Target, a protein from uncultured bacterium extrachromosomal DNA RGI00048: MLGHRIEPNSERQDYKRKVYLNIKNGAIVKRNNGQEETFAYVEGKLSDLSQKDRTFRGEKVVYWYIDLRDDEGELYSIGLPFGSNIFKSIVLALASDMGIEAIRNNSIIRIEPYSRNGYDKVTVWGEGVKLDWIVKTLPPVEEVTIGGRKVKDDTKRMEFICDLANKVKSNIVRK

Starting binder: SRERLRAFLAELDRRTAASDALHEKQMGEARRMGVSPDVLQNLRQQFKTEDEDMVDQMIRDYRAQ

The predicted pose of the binder on its target:
Amino acid sequence: MLGHRIEPNSERQDYKRKVYLNIKNGAIVKRNNGQEETFAYVEGKLSDLSQKDRTFRGEKVVYWYIDLRDDEGELYSIGLPFGSNIFKSIVLALASDMGIEAIRNNSIIRIEPYSRNGYDKVTVWGEGVKLDWIVKTLPPVEEVTIGGRKVKDDTKRMEFICDLANKVKSNIVRK
Amino acid sequence: SRERLRAFLAELDRRTAASDALHEKQMGEARRMGVSPDVLQNLRQQFKTEDEDMVDQMIRDYRAQ
């Protein structure tokens, strides 16, 4: 369920496709025909957590998709870049003990982005309770030198996040 | 003047082409090293920042004269 209802549609064809969402500037964003609608949150039962390779400007980029299904059967899919701080925050919350419990119970998960002091953040709720992160300290970011330039190497950090994402996925109730 | 603007645009083209060539070479090196997708993305971000800084500096220099 999206946080704000823009307009009811009482007569629709039966569409079974995903509603694709982004998170930008502290809001849930749905794009329709070049126009963006914004919502305060999205919620539903966690139905999938998947990684997909995308092509962007001729280059391979990795995206993660968080799928939530509401009680009406509508499927929402939130696409986030692999290295996104928002994605990391969501995974850390879902992988917490209370997050895993909510997922195993097939309870409602709410993803509620916000902006504060110029930073984009997200609150994740499981079964009506705010979820804390499973850990407070992430593996360190390292450095590699490529052609004489220093480049951040967050490989170990992102491997840790991917391991947590896979743990979360393995707890999803399949019915 | 018209001549000064043409010279600016020509220099911008030259610097952009040189930057693209260097970045392509460095991406090739990164791929041959087998670095992770995270490292490739961080390298691309550095390229973007460098190009933006170069253009910004060129515009500032142009306006100062």

The binder began as two helices joined by a loop, set mainly against the target strands that carry Ile146, Arg149 and Val151. Its loop and second helix also reached target Asp153, Asp154, Thr155, Met158, Phe82 and Glu59. All structures and binding effects described here come from prediction, not experiment. Every mutation was in the binder, and the parent was always the best design so far.

## Mutant 1: S19N + D38Q

Binder Ser19 had no stable contact, while Asp38 lay against target Phe82, Asp154 and Met158. The pair was predicted to strengthen binding and became the parent. Asn19 remained unengaged, but Gln38 kept the packing, added target Thr155 and hydrogen-bonded to Asp154. Replacing repulsion between two carboxylates with a hydrogen bond probably helped, although neither mutation was tested alone.

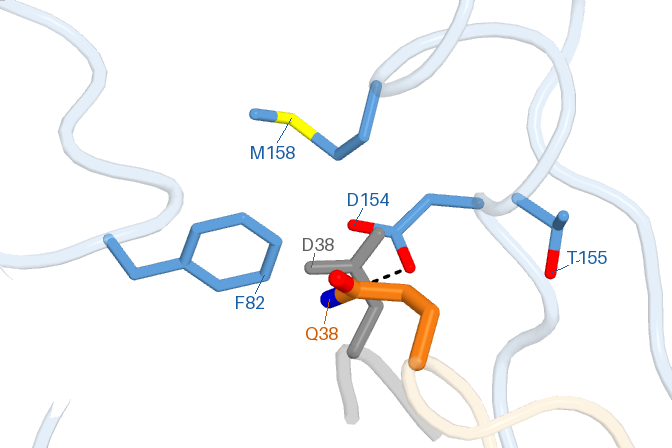
D38Q beside target Phe82, Asp154, Thr155 and Met158, with the old side chain gray, the new one orange and target residues blue. Throughout, dashed lines are the polar contacts of just the one model drawn; the discussion ignores those that don't recur across predictions.

## Mutant 2: V35T + S36T

In the binder's loop, Val35 grazed target Ile146, and Ser36 packed against and hydrogen-bonded to target Thr155. The calculation showed essentially no change, so the parent stayed. Both threonines reproduced the old contacts, as expected of conservative substitutions, though binder Gln38 lost touch with target Phe82.

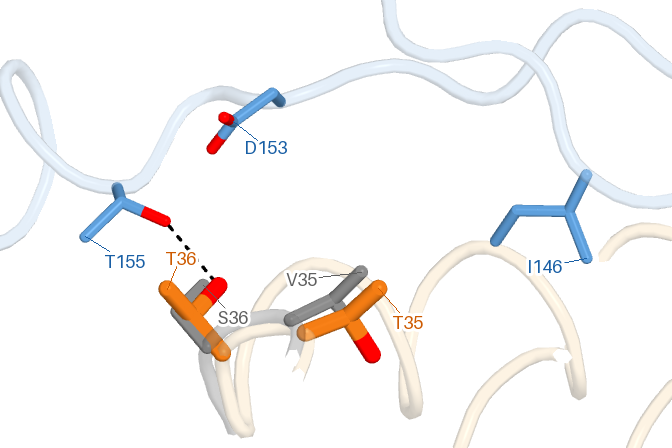
V35T + S36T with target Ile146, Asp153 and Thr155.

## Mutant 3: A30F + S36D

Binder Ala30, in the first helix, rested on target Ile146, and Ser36 bonded to target Thr155. This mutant was strongly disfavored by the calculation and could not be placed reliably. A phenyl ring may have been too large for the alanine's space, or the aspartate may have been repelled by target Asp153.

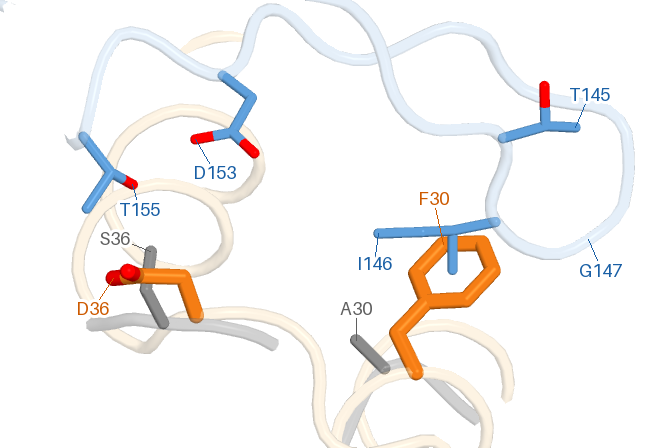
A30F + S36D laid onto the parent's pose, near target Ile146, Asp153 and Thr155.

## Mutant 4: Q38Y + V39Q

Early in the second helix, binder Gln38 hydrogen-bonded to target Asp154, and Val39 packed against target Val144 and Asp153. Binding was predicted to weaken sharply. No dependable pose emerged, but forfeiting the amide bonding partner or putting a longer, polar side chain in the valine's place could have been responsible.

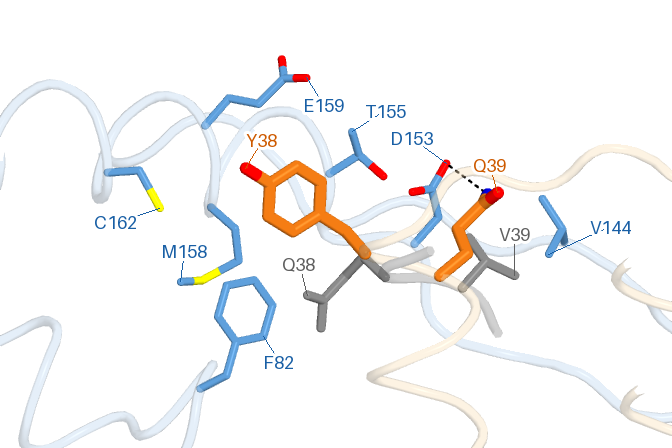
Q38Y + V39Q near target Phe82, Val144, Asp153, Thr155 and Met158.

## Mutant 5: H23F + D51L

Binder His23 only brushed target Arg149, and Asp51 had no lasting partner. The mutant was superior by the score and became the parent. Phe23 and Leu51 both packed on target Phe56, and Phe23 also met target Arg57. That arginine gained hydrogen bonds to binder Asn19 and the Thr16 backbone, plus packing with Asp20. Together, the nonpolar replacements apparently covered an aromatic patch and extended the interface along the first helix.

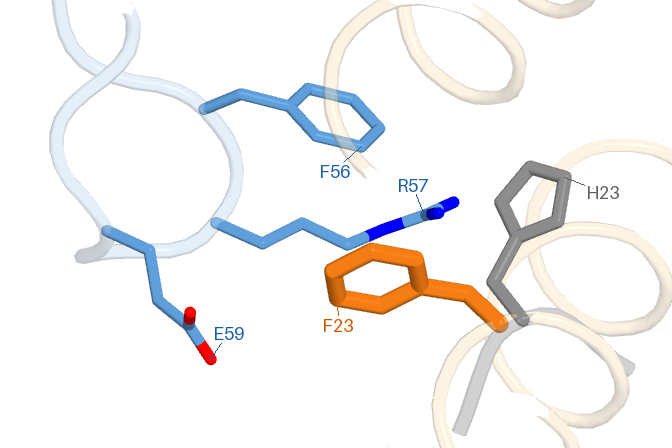
H23F with target Phe56, Arg57 and Glu59, the old binder laid onto the new pose.

## Mutant 6: R31L + Q41N

Binder Arg31 formed a salt bridge with target Glu59, and Gln41 packed on target Val61. The mutations were predicted to impair binding and were dropped. Neither new residue held a contact, the pose shifted, and binder residues 16, 19 and 20 released target Arg57. Both the lost charge and the shorter amide were plausible causes.

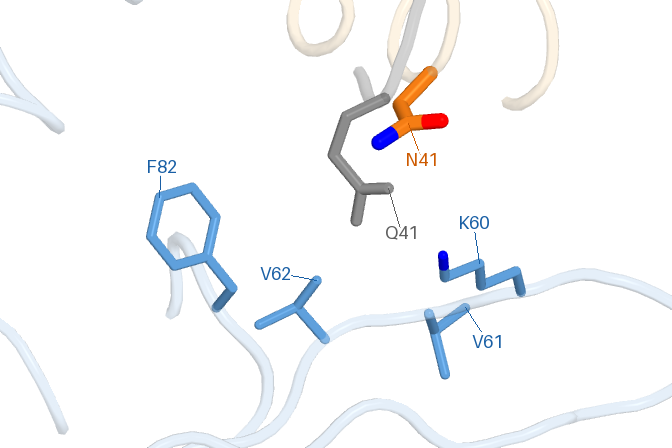
Q41N with target Lys60, Val61, Val62 and Phe82.

## Mutant 7: N19Q + K48L

Binder Asn19 hydrogen-bonded to target Arg57. Lys48 packed on target Phe56, Val61 and Tyr63 and bonded to the tyrosine, but lay near the like charge of target Arg54. The pair was inferior by the score. Leu48 retained only Phe56, Gln19 found no partner, and binder Thr16 and Asp20 left Arg57. The longer amide may have been misaligned, though this mutant could not separate the two effects.

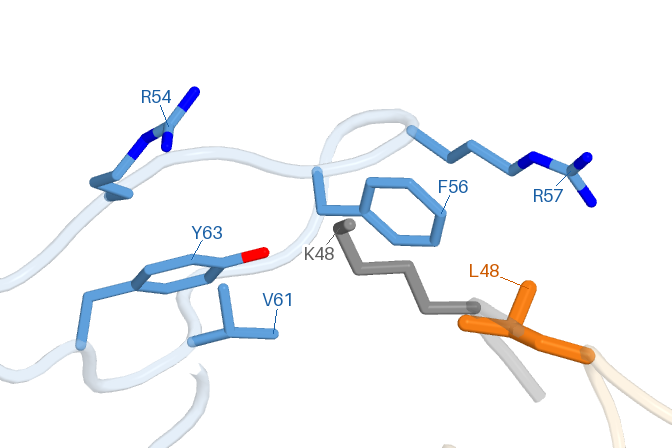
K48L among target Arg54, Phe56, Arg57, Val61 and Tyr63.

## Mutant 8: T16I

The backbone of binder Thr16 hydrogen-bonded to target Arg57. This single mutation was predicted to weaken binding greatly. Ile16 made no persistent contact, and binder Asp20 and Phe23 came off target Arg57 and Phe56, respectively. Because the original bond used the backbone, the contacts did not explain why the side chain mattered so much.

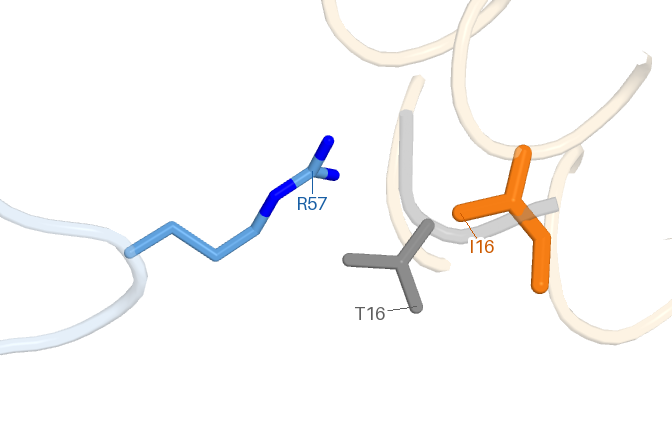
T16I beside target Arg57.

## Mutant 9: Q26Y + L43M

Binder Gln26 hydrogen-bonded to target Arg149 and the Gly147 backbone, while Leu43 sat on target Val151. The calculation heavily disfavored the mutant and gave no trustworthy pose. Tyrosine probably could not reproduce the amide's bonding, although methionine might also have disturbed the packing.

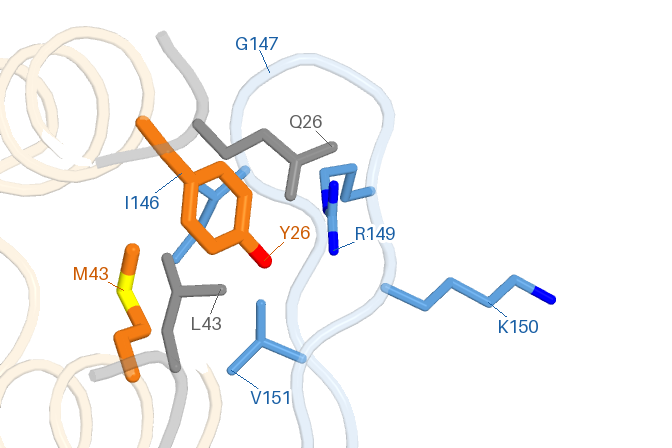
Q26Y + L43M with target Ile146, Gly147, Arg149, Lys150 and Val151.

## Mutant 10: F47Q

Binder Phe47 packed against target Phe56 and Arg149. Its replacement was predicted to impair binding. Gln47 held neither residue, the binder moved, and its residues 16, 19 and 20 lost target Arg57. The ring had probably steadied the pose by bridging the two parts of the site.

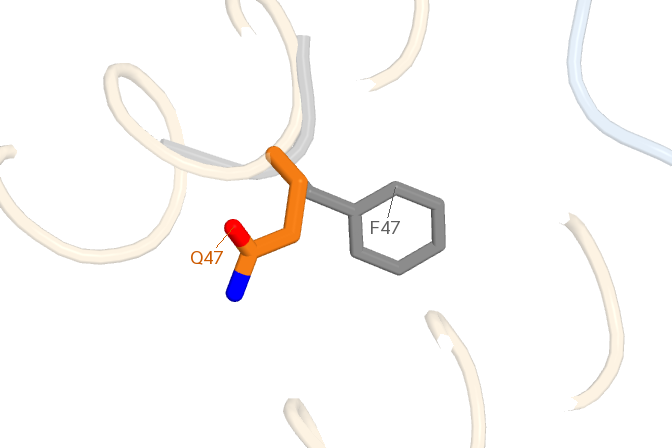
F47Q, with the old binder laid onto the new pose and no target residue close enough to draw.

## Mutant 11: Q38M + K48P

Binder Gln38 bonded to target Asp154, and Lys48 lay across target Phe56, Val61 and Tyr63. The result was far inferior by the score. Met38 packed on target Phe82, Thr155 and Met158 without the hydrogen bond, Pro48 had no stable contact, and target Arg57 again lost partners. Proline may also have distorted the second helix.

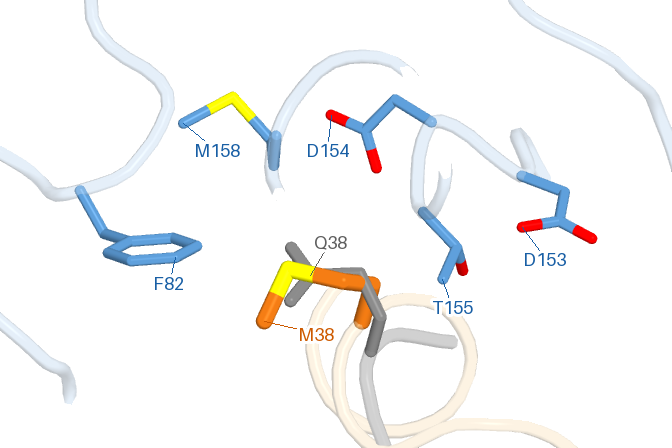
Q38M with target Phe82, Asp153, Asp154, Thr155 and Met158.

## Mutant 12: V39L + Q45S

Binder Val39 packed on target Val151 and Asp153, while Gln45 touched target Pro81 and hydrogen-bonded to Tyr63. A large weakening of binding was predicted, and the placement was uncertain. Leucine may have crowded the valine's niche, and serine was probably too short to reach the tyrosine.

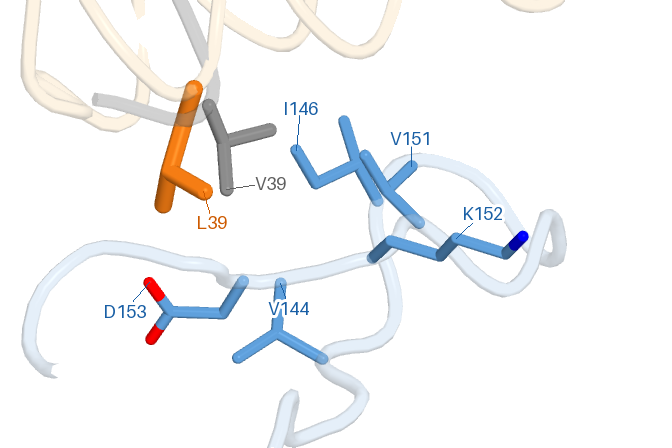
V39L with target Val144, Ile146, Val151, Lys152 and Asp153.

## Mutant 13: A30I + K48R

Binder Ala30 contacted target Ile146, and Lys48 lay on target Phe56, Val61 and Tyr63, near Arg54. The pair was predicted to impair binding severely and yielded no reliable pose. Arginine preserved the like charge, and, as in mutant 3, position 30 had grown. This suggested limited room there, without isolating it.

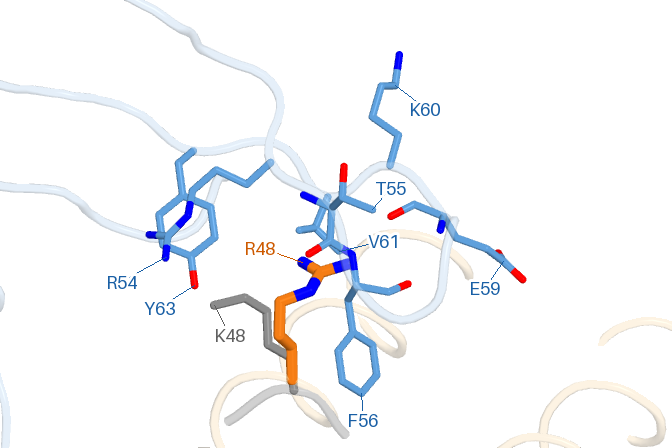
K48R laid onto the parent's pose, near target Arg54, Phe56, Val61 and Tyr63.

## Mutant 14: K48L

Binder Lys48, with its hydrogen bond to target Tyr63 and its charge near target Arg54, was replaced on its own. The mutation was favored by the calculation and carried forward. Leu48 packed on target Phe56 and Tyr63, so relief of repulsion on a largely nonpolar patch apparently outweighed the lost bond. Since mutant 7 had the same parent, its decline now pointed to N19Q.

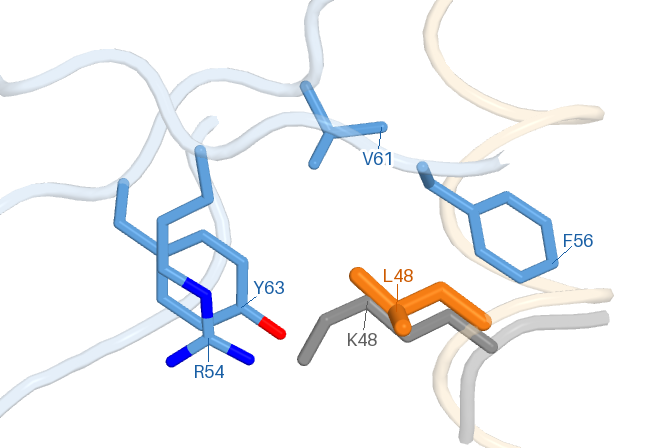
K48L with target Arg54, Phe56, Val61 and Tyr63.

## Mutant 15: Q41F

Binder Gln41 lightly touched target Lys60, Val61, Val62 and Phe82. Phenylalanine was markedly inferior by the score. It formed no steady contact, and binder Asp20 and Phe23 lost their packing on target Arg57 and Phe56, respectively. Given that asparagine had also disengaged here, the position may have needed both length and polarity.

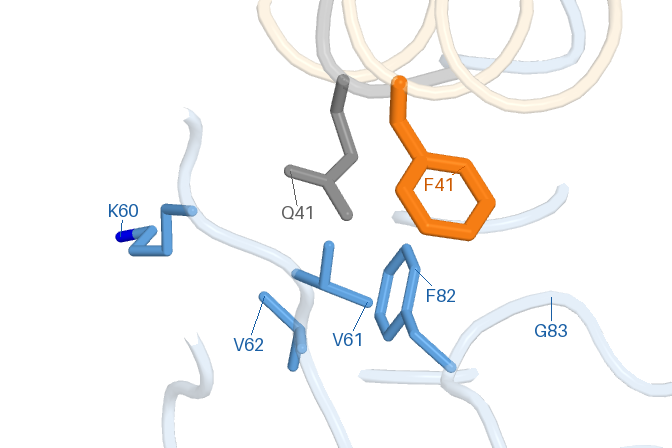
Q41F with target Lys60, Val61, Val62, Phe82 and Gly83.

## Mutant 16: L48I + T49E

Binder Leu48 packed on target Phe56 and Tyr63, whereas Thr49 had no regular partner. The pair was predicted to improve binding and was kept. Ile48 retained Phe56 and exchanged Tyr63 for Val61, while Glu49 just reached target Pro81. Binder Gln41 gained a hydrogen bond to the target Val62 backbone, and Ser36 one to target Thr155. The helix may have seated more closely, but neither mutation could be credited alone.

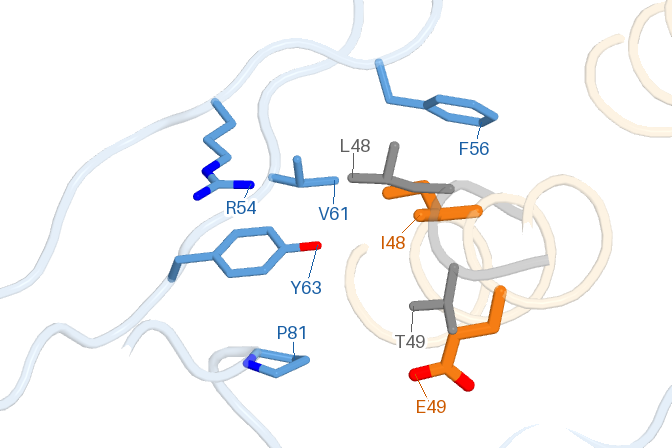
L48I + T49E with target Arg54, Phe56, Val61, Tyr63 and Pro81.

## Final design and target preferences

Mutant 16 was the best overall, carrying S19N + H23F + D38Q + K48I + T49E + D51L. It was far superior to the start by the score, and its interface was modelled with confidence.

Final binder: SRERLRAFLAELDRRTAANDALFEKQMGEARRMGVSPQVLQNLRQQFIEELEDMVDQMIRDYRAQ

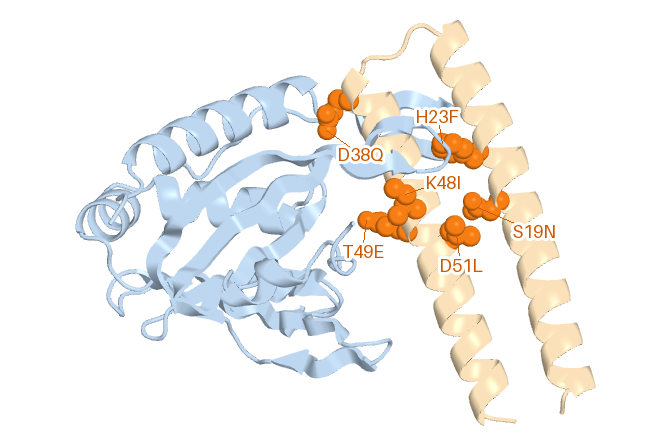
The final complex, with the target pale blue, the binder pale orange and side chains that differ from the start as orange spheres.

The predictions favored nonpolar binder residues around target Phe56: aromatic at 23 and 47, branched aliphatic at 48 and 51. Beside them, Thr16, Asn19 and Asp20 held target Arg57, an arrangement disrupted in many disfavored mutants. Compact Ala30 and Val39, with Met33 and Leu43, covered target Val144, Ile146 and Val151.

Polar contacts completed the modelled interface. Binder Gln26, Gln46 and Glu50 engaged target Arg149, while Arg31 and Arg44 paired with target Glu59. Neutral Ser36, Gln38 and Asn42 suited the acidic stretch around target Asp153 and Asp154, and Gln41 and Gln45 reached the target Val62 backbone and Tyr63.

Single mutations argued against isoleucine at binder position 16, phenylalanine at 41 and glutamine at 47. With less certainty, the predictions favored avoiding bulk at 30 and 39, a longer amide at 19, acids at 36 and 38, and positive charge or proline at 48.